The target is a DUF5130 domain-containing protein from Nocardioides.

Target sequence: MPSGELTPRQRAEIDKAIRFAEQVSRFEFSVFRGIAQGDPARYARMLHAALVAPARSVLILVDPTVRALEVVTGAEVRRHLPDRQVELAVLAMQTLFSEGDEVGGLVRGIAMLAEHATPQNTLHAGP

Starting binder sequence: SDWEARFRRVIERLETEAPPENREEARELARIMREALESGEAREKFAPIEFLSRRDPVLGLLSQ

Folding the sequences together gives this model.
Amino acid sequence: MPSGELTPRQRAEIDKAIRFAEQVSRFEFSVFRGIAQGDPARYARMLHAALVAPARSVLILVDPTVRALEVVTGAEVRRHLPDRQVELAVLAMQTLFSEGDEVGGLVRGIAMLAEHATPQNTLHAGP
Amino acid sequence: SDWEARFRRVIERLETEAPPENREEARELARIMREALESGEAREKFAPIEFLSRRDPVLGLLSQ
């Protein structure tokens, strides 16, 4: 078995982060962790395009064999989530990955992306 | 096998169900997957995939 396979507890932690992000932002979040076929950035775009609802989807690709991390956002997501905020989430994930905390990086990155993608209709309630 | 059946189903859905704006990318992914199947490398290249998606009925098949 390749090293770096996620345990059931690790998968549940990431799934929980995804469920929460989708609940608060109303966008879809997907994590693909596996072997990129060809250039990771291009492969991430192909996977994102293959999702059922790409315009409302965020895809995070992690390929631990070449230490690749890619984030792809759909057009509707980009209306609420500026590129700068995606770059900050990527940096946070890269930092935690470099410290050996892949799950923590994914959880933090998902939360950061969801925070900035929160729908307008919560404007008056605040936190 | 069950995995290979799911793999073939993903290919078929990429070829036939992609929205028009993403059809080129979906078909390119399908070509890559189909080539791997024909060369006997599909399991090696795609089996160790951990894909977590709440709502994707196509790509979610790769992770069971």

All structures and binding effects described here are computed predictions; none has been measured.

Trial 1 makes Leu29→Met and Pro57→Ile in the starting binder, which serves as the reference until a variant improves on it. Relative to the reference, the pair is predicted to strongly disfavor complex formation. Leu29, in the binder's second helix, rests against target Tyr43, Met46 and Leu47, while Pro57, in a loop, meets target Val52. The variant cannot be placed reliably on the target, and neither substitution can be blamed alone.

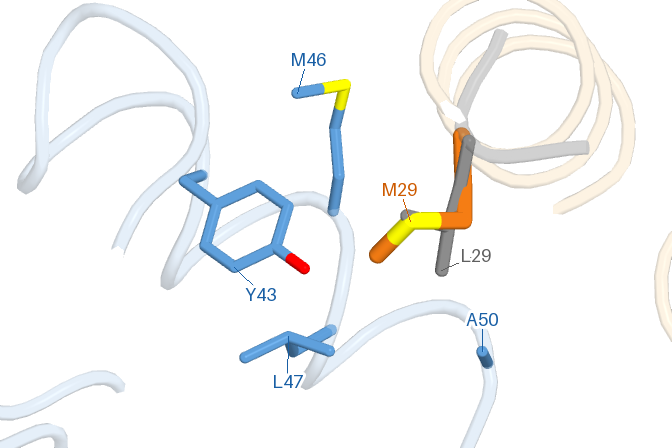
Leu29→Met beside target Tyr43, Met46 and Leu47, with the old side chain gray, the new one orange and target residues blue. The close-ups each come from a single predicted structure, whose polar contacts are dashed; a bond that most other predictions lack is treated as absent in the text.

Trial 2 tests Asn22→Trp. As a result of this substitution, predicted affinity is lost. Asn22 lies in a binder loop against target Ala49, and with tryptophan the binding geometry becomes uncertain. A bulky indole may fit poorly where a small polar amide sits.

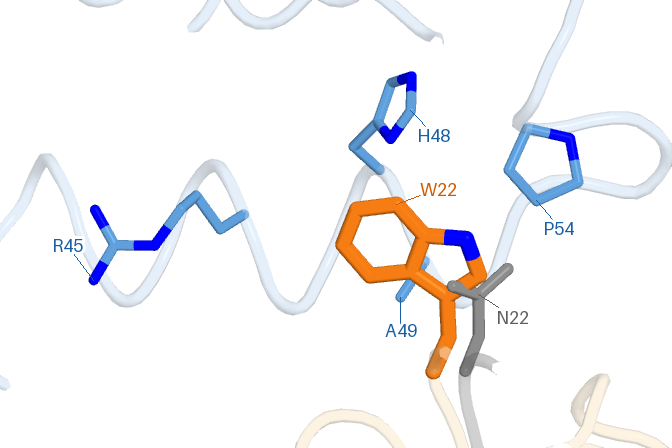
Asn22→Trp near target Arg45, His48, Ala49 and Pro54.

Trial 3 combines Leu29→Gln and Lys45→Ala. Basically, they push predicted binding far downward. No dependable bound structure emerges, but glutamine would bring a polar amide to Leu29's hydrophobic patch, and alanine would shorten the third-helix side chain that reaches target Gln37. Either could contribute.

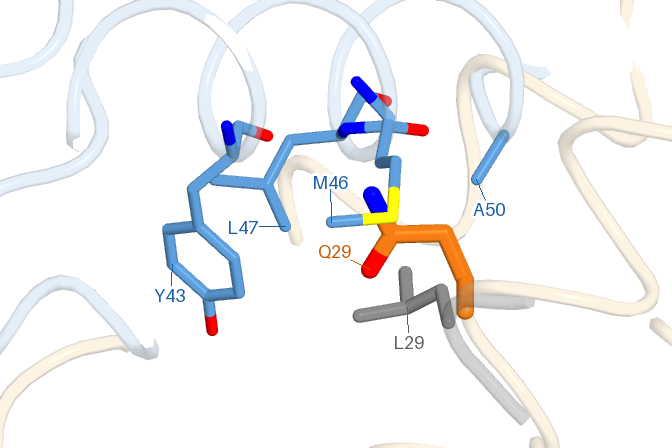
Leu29→Gln overlaid on the reference pose, with target Tyr43, Met46 and Leu47.

Trial 4 introduces Ser53→His and Asp56→Met in one binder loop. Compared with the reference, they are expected to disfavor the complex heavily. Ser53 hydrogen-bonds to target Ser30, while Asp56 touches target Leu51 and hydrogen-bonds to the backbone of target Val52. The variant's placement is unresolved; plausibly, larger side chains cannot reproduce these short polar links.

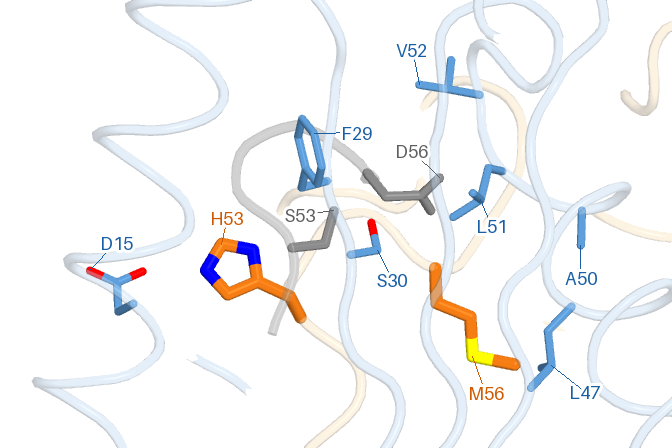
Ser53→His and Asp56→Met overlaid on the reference pose, with target Ser30, Leu51 and Val52.

Trial 5 tests Ile49→Asn, in the loop before the binder's strand. As a result, predicted affinity is gained. Isoleucine only grazes target Arg33 and Gly34, whereas asparagine settles against target Phe32 and Gly34 and hydrogen-bonds to the backbone of Ile35. Exposed backbone offers polar partners that a hydrocarbon cannot satisfy, which probably explains the gain. This variant becomes the reference.

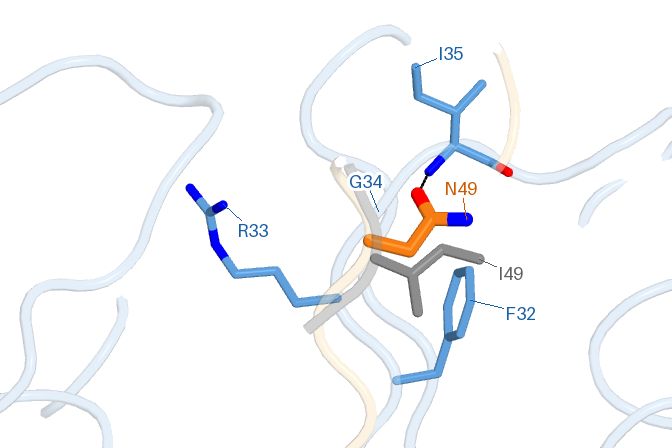
Ile49→Asn alongside target Phe32, Arg33, Gly34 and Ile35.

Trial 6 pairs Pro48→Val with Glu50→Asp. Together they push modelled binding sharply downward. On the binder's strand, Glu50 touches target Leu6, forms a salt bridge with Arg11 and pairs backbone to backbone with Arg33. The shorter aspartate keeps the bridge but loses the other two interactions, and binder Phe51 and Asp56 also shed contacts. Val48 gains a contact with target Gly34, apparently too little to offset the disturbed strand.

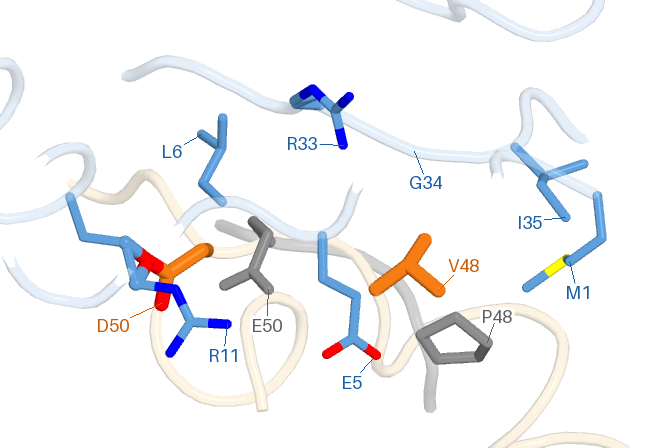
Pro48→Val and Glu50→Asp with target Leu6, Arg11, Arg33 and Gly34.

Trial 7 makes Leu52→Phe on the same strand. Relative to the reference, it is predicted to leave complex formation essentially unaffected. The ring keeps leucine's contacts with target Ile14 and Val31, along with the backbone bond to Val31, and also reaches target Leu6, Arg11 and Ile18. Binder Phe51 meanwhile leaves target Ser30. More contact does not automatically make a better design, and Leu52 stays.

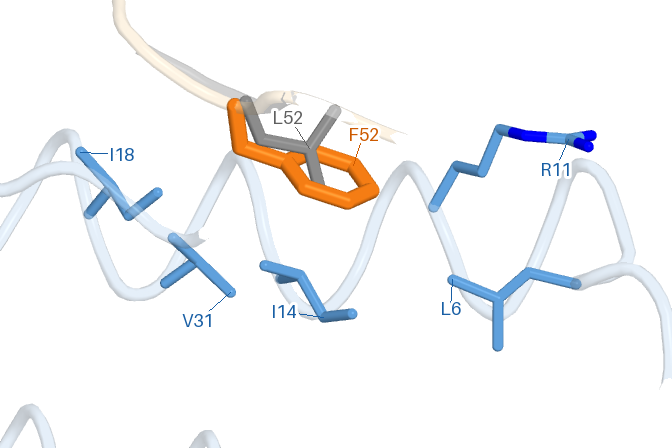
Leu52→Phe among target Leu6, Arg11, Ile14, Ile18 and Val31.

Trial 8 combines Leu14→Ile and Phe51→Pro. With these substitutions, predicted affinity is lost. In the binder's first helix, either residue at position 14 touches target Ala50. The larger change is on the strand, where Phe51 lies against target Ser30, Phe32 and Leu51 but proline makes only glancing contacts. Proline also lacks a backbone NH and suits strands poorly, making it the likelier cause, though it is not tested alone.

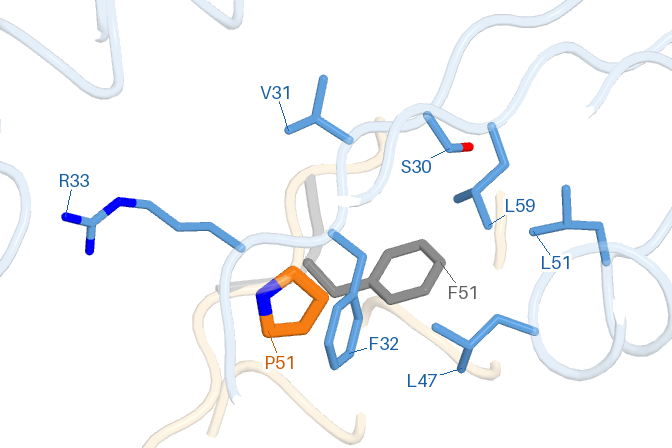
Phe51→Pro with target Ser30, Val31, Phe32, Arg33 and Leu51.

Trial 9 introduces Pro48→Tyr and Phe51→Tyr. Basically, the pair moves predicted binding neither up nor down. Tyr48 only brushes target Glu5, where proline had no lasting partner. Tyr51 retains target Phe32 but gives up target Ser30 and Leu51, suggesting that the contact between rings matters most here. Neither substitution is kept.

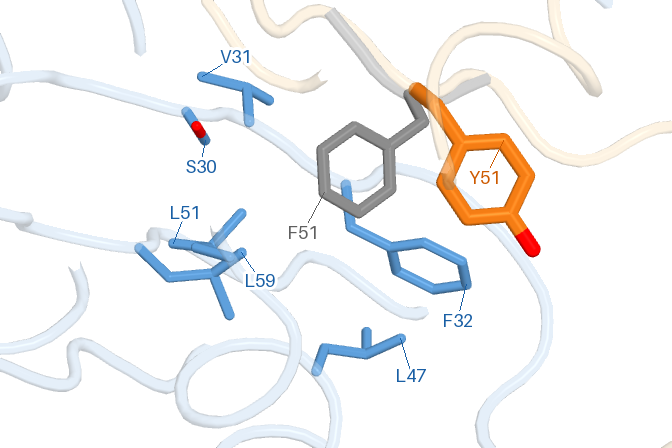
Phe51→Tyr near target Ser30, Phe32 and Leu51.

Trial 10 makes Asn49→Gly and Leu59→Phe. Against the reference, they are predicted to disfavor complex formation. Glycine gives up Asn49's packing and its hydrogen bond to target Ile35. In the binder's fourth helix, Phe59 meets target Leu47 instead of Ala50 and Leu51, and contacts shift along that target helix, with binder Asn22 losing its hydrogen bond to target Ala49. Either substitution could account for the decline.

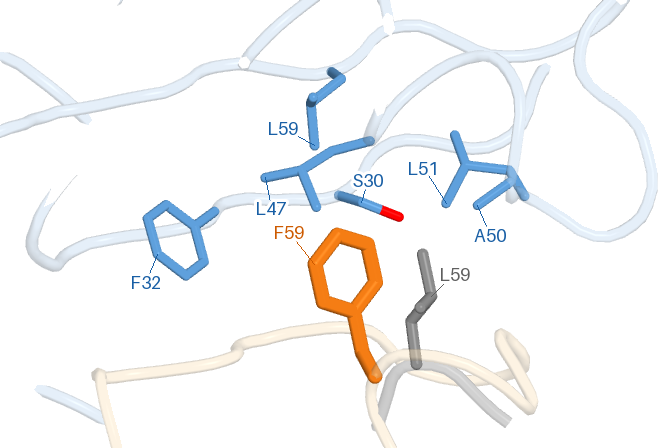
Leu59→Phe beside target Leu47, Ala50 and Leu51.

Trial 11 pairs Leu29→Phe with Leu59→Val. As a result, computed affinity is neither appreciably gained nor lost. Phe29 keeps target Tyr43 and Met46 while trading Leu47 for Arg42, and Val59 still touches target Ala50 and Leu51. Elsewhere, binder Arg13 engages target Ala50 and Val52 as binder Asn22 and Glu25 leave target Ala49. Both positions seem to tolerate some hydrophobic replacements, at least together. The reference stands.

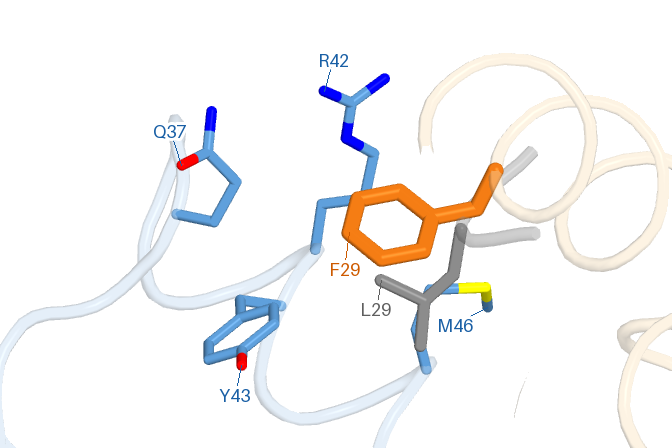
Leu29→Phe with target Arg42, Tyr43 and Met46, the old binder overlaid on the new pose.

Trial 12 combines Phe51→His and Leu52→Phe. Together they push predicted binding upward. His51 keeps only target Phe32, while Phe52 spreads across target Leu6, Arg11, Ile14 and Val31. Binder Glu50 gains a salt bridge to target Arg33, although binder Arg55 and Asp56 lose polar links. Since Leu52→Phe alone makes little difference, the gain appears to need histidine, by itself or in cooperation with Phe52. Both enter the reference.

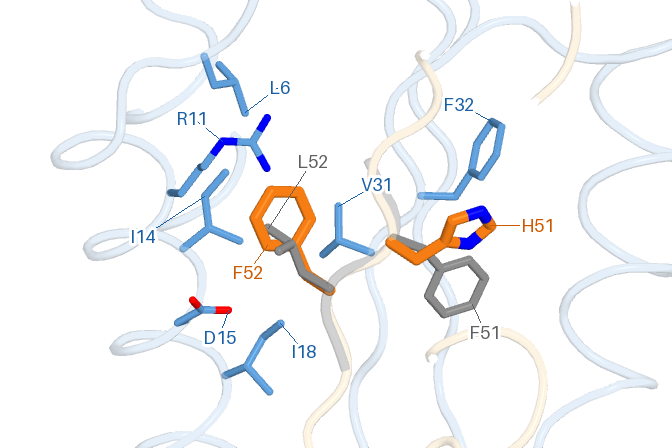
Phe51→His and Leu52→Phe with target Leu6, Arg11, Ile14, Val31 and Phe32.

Trial 13 tests Arg54→Tyr, in the loop after the strand. Relative to the reference, it is predicted to strongly disfavor the complex. Arginine lies against target Ile18 and Arg19; tyrosine keeps both and adds hydrogen bonds to target Asp15 and Arg19. These local contacts do not explain the result. The cost may lie partly at binder Glu50, which loses target Leu6 and its salt bridge to target Arg33.

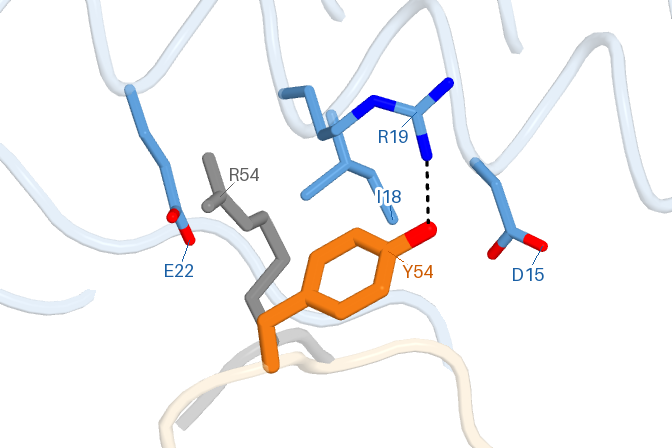
Arg54→Tyr beside target Asp15, Ile18, Arg19 and Glu22.

Trial 14 introduces Ala26→Val and Phe46→Met, in the binder's second and third helices. As a result of the pair, predicted affinity is gained. Alanine has no consistent partner, but valine reaches target Ala49 and Ala50, while binder position 46 touches target Gln37 before and after. Binder Arg55 also regains its salt bridge to target Glu22, and binder Asp56 its hydrogen bond to target Val52. Valine may fill a small hydrophobic gap, but its contribution is not isolated. Both substitutions are carried forward.

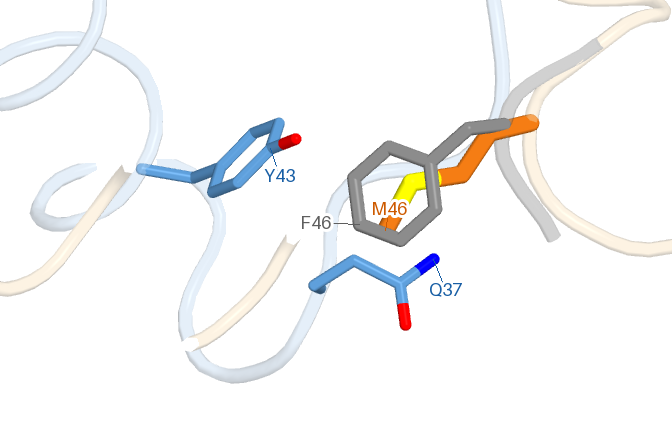
Phe46→Met next to target Gln37 and Tyr43.

Trial 15 makes Arg54→Leu. Basically, this drives expected binding far downward. Arg54 sits near the similarly charged target Arg19, so removing its charge might seem helpful. Yet leucine turns up against target Ser30, binder Ser53 switches its hydrogen bond from target Ser30 to Asp15, and binder Phe52 loses target Ile18. Taken with the tyrosine result, this suggests that arginine helps keep the loop and strand in position.

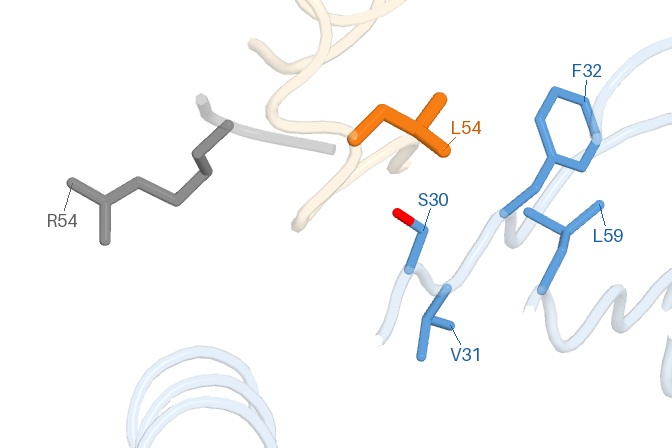
Arg54→Leu with target Ser30, Val31 and Phe32, the old binder overlaid on the new pose.

Trial 16 pairs Glu28→Ser with Phe52→Gln. Compared with the reference, they are predicted to disfavor complex formation severely. Glu28, in the binder's second helix, forms a salt bridge with target Arg42 and touches target Met46, while Phe52 occupies a largely hydrophobic site. The variant has no trustworthy bound arrangement, so the lost charge and the lost ring both remain possible causes.

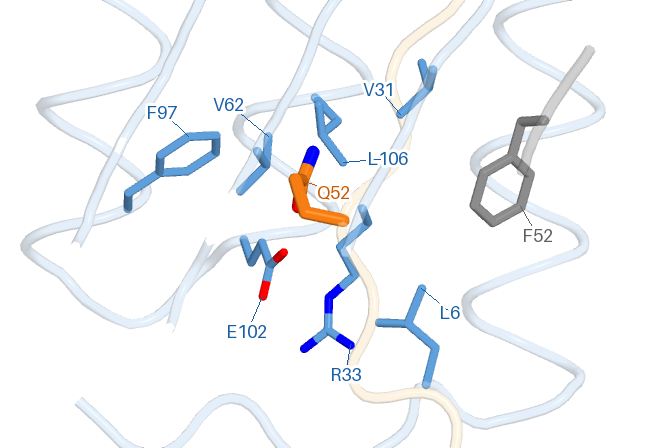
Phe52→Gln overlaid on the reference pose, with target Leu6, Val31 and Arg33.

Trial 17 tests Asn49→Gln. As a result, much predicted affinity is lost. Glutamine makes a backbone hydrogen bond with target Arg33 in place of asparagine's contacts with target Phe32, Gly34 and Ile35. Binder Glu50 loses target Leu6 and Arg11, which now meet binder His51. One extra methylene seems enough to shift the strand's alignment.

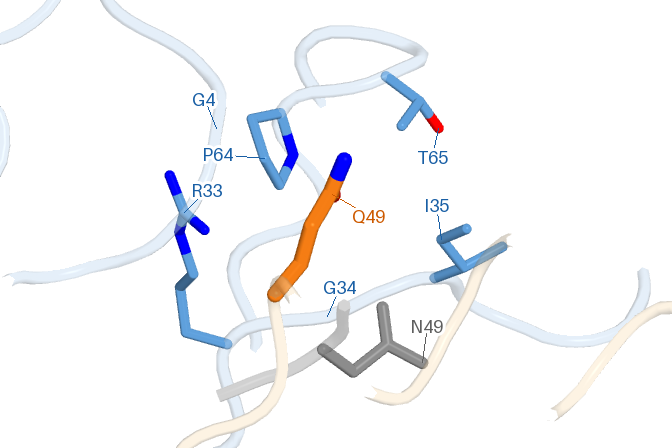
Asn49→Gln with target Arg33, Gly34 and Ile35, the old binder overlaid on the new pose.

The best design overall comes from trial 14 and carries Ala26→Val, Phe46→Met, Ile49→Asn, Phe51→His and Leu52→Phe. It is predicted to bind far better than the starting binder, and its interface is modelled with confidence.

Final binder sequence: SDWEARFRRVIERLETEAPPENREEVRELARIMREALESGEAREKMAPNEHFSRRDPVLGLLSQ

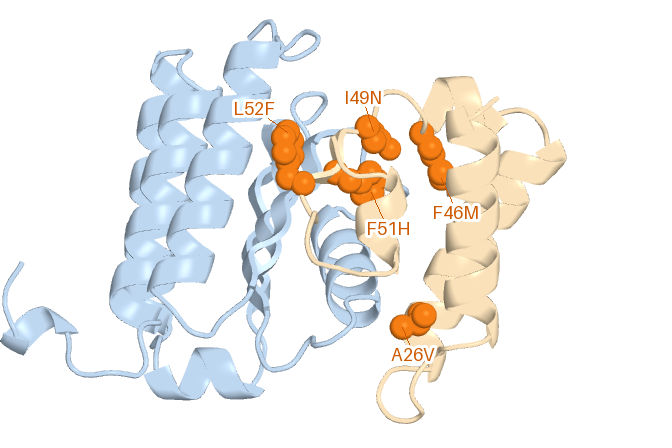
The whole final complex, with the target pale blue, the binder pale orange and side chains that differ from the start as orange spheres.

The predictions favor a binder whose short strand pairs with the backbone of target Val31 and Arg33. Around that pairing, they favor binder Asn49 for its bond to target Ile35, Glu50 for its salt bridge to target Arg11, a flat ring at 51 against target Phe32, and a large hydrophobic residue at 52 against target Ile14 and Val31. His51 with Phe52 is the best combination tried. In the binder's following loop, they favor keeping the short polar Ser53 and Asp56, and Arg54 despite the positive charge nearby.

Along the target helix from Arg42 to Ala50, the preferred design offers hydrophobic side chains at binder positions 26, 29 and 59, flanked by a small amide at 22 and an acid at 28 facing target Arg42. Binder Val26 is supported only together with binder Met46, which lies against target Gln37.

The predictions argue against lengthening binder Asn49, putting tryptophan at 22, or replacing Arg54 with tyrosine or leucine. Less directly, because the evidence comes from paired substitutions, they also discourage proline in the strand, a shorter acid at 50, and polar side chains at 29 or 52. Extra contacts appear to be worth little when they come at the expense of the strand's existing fit.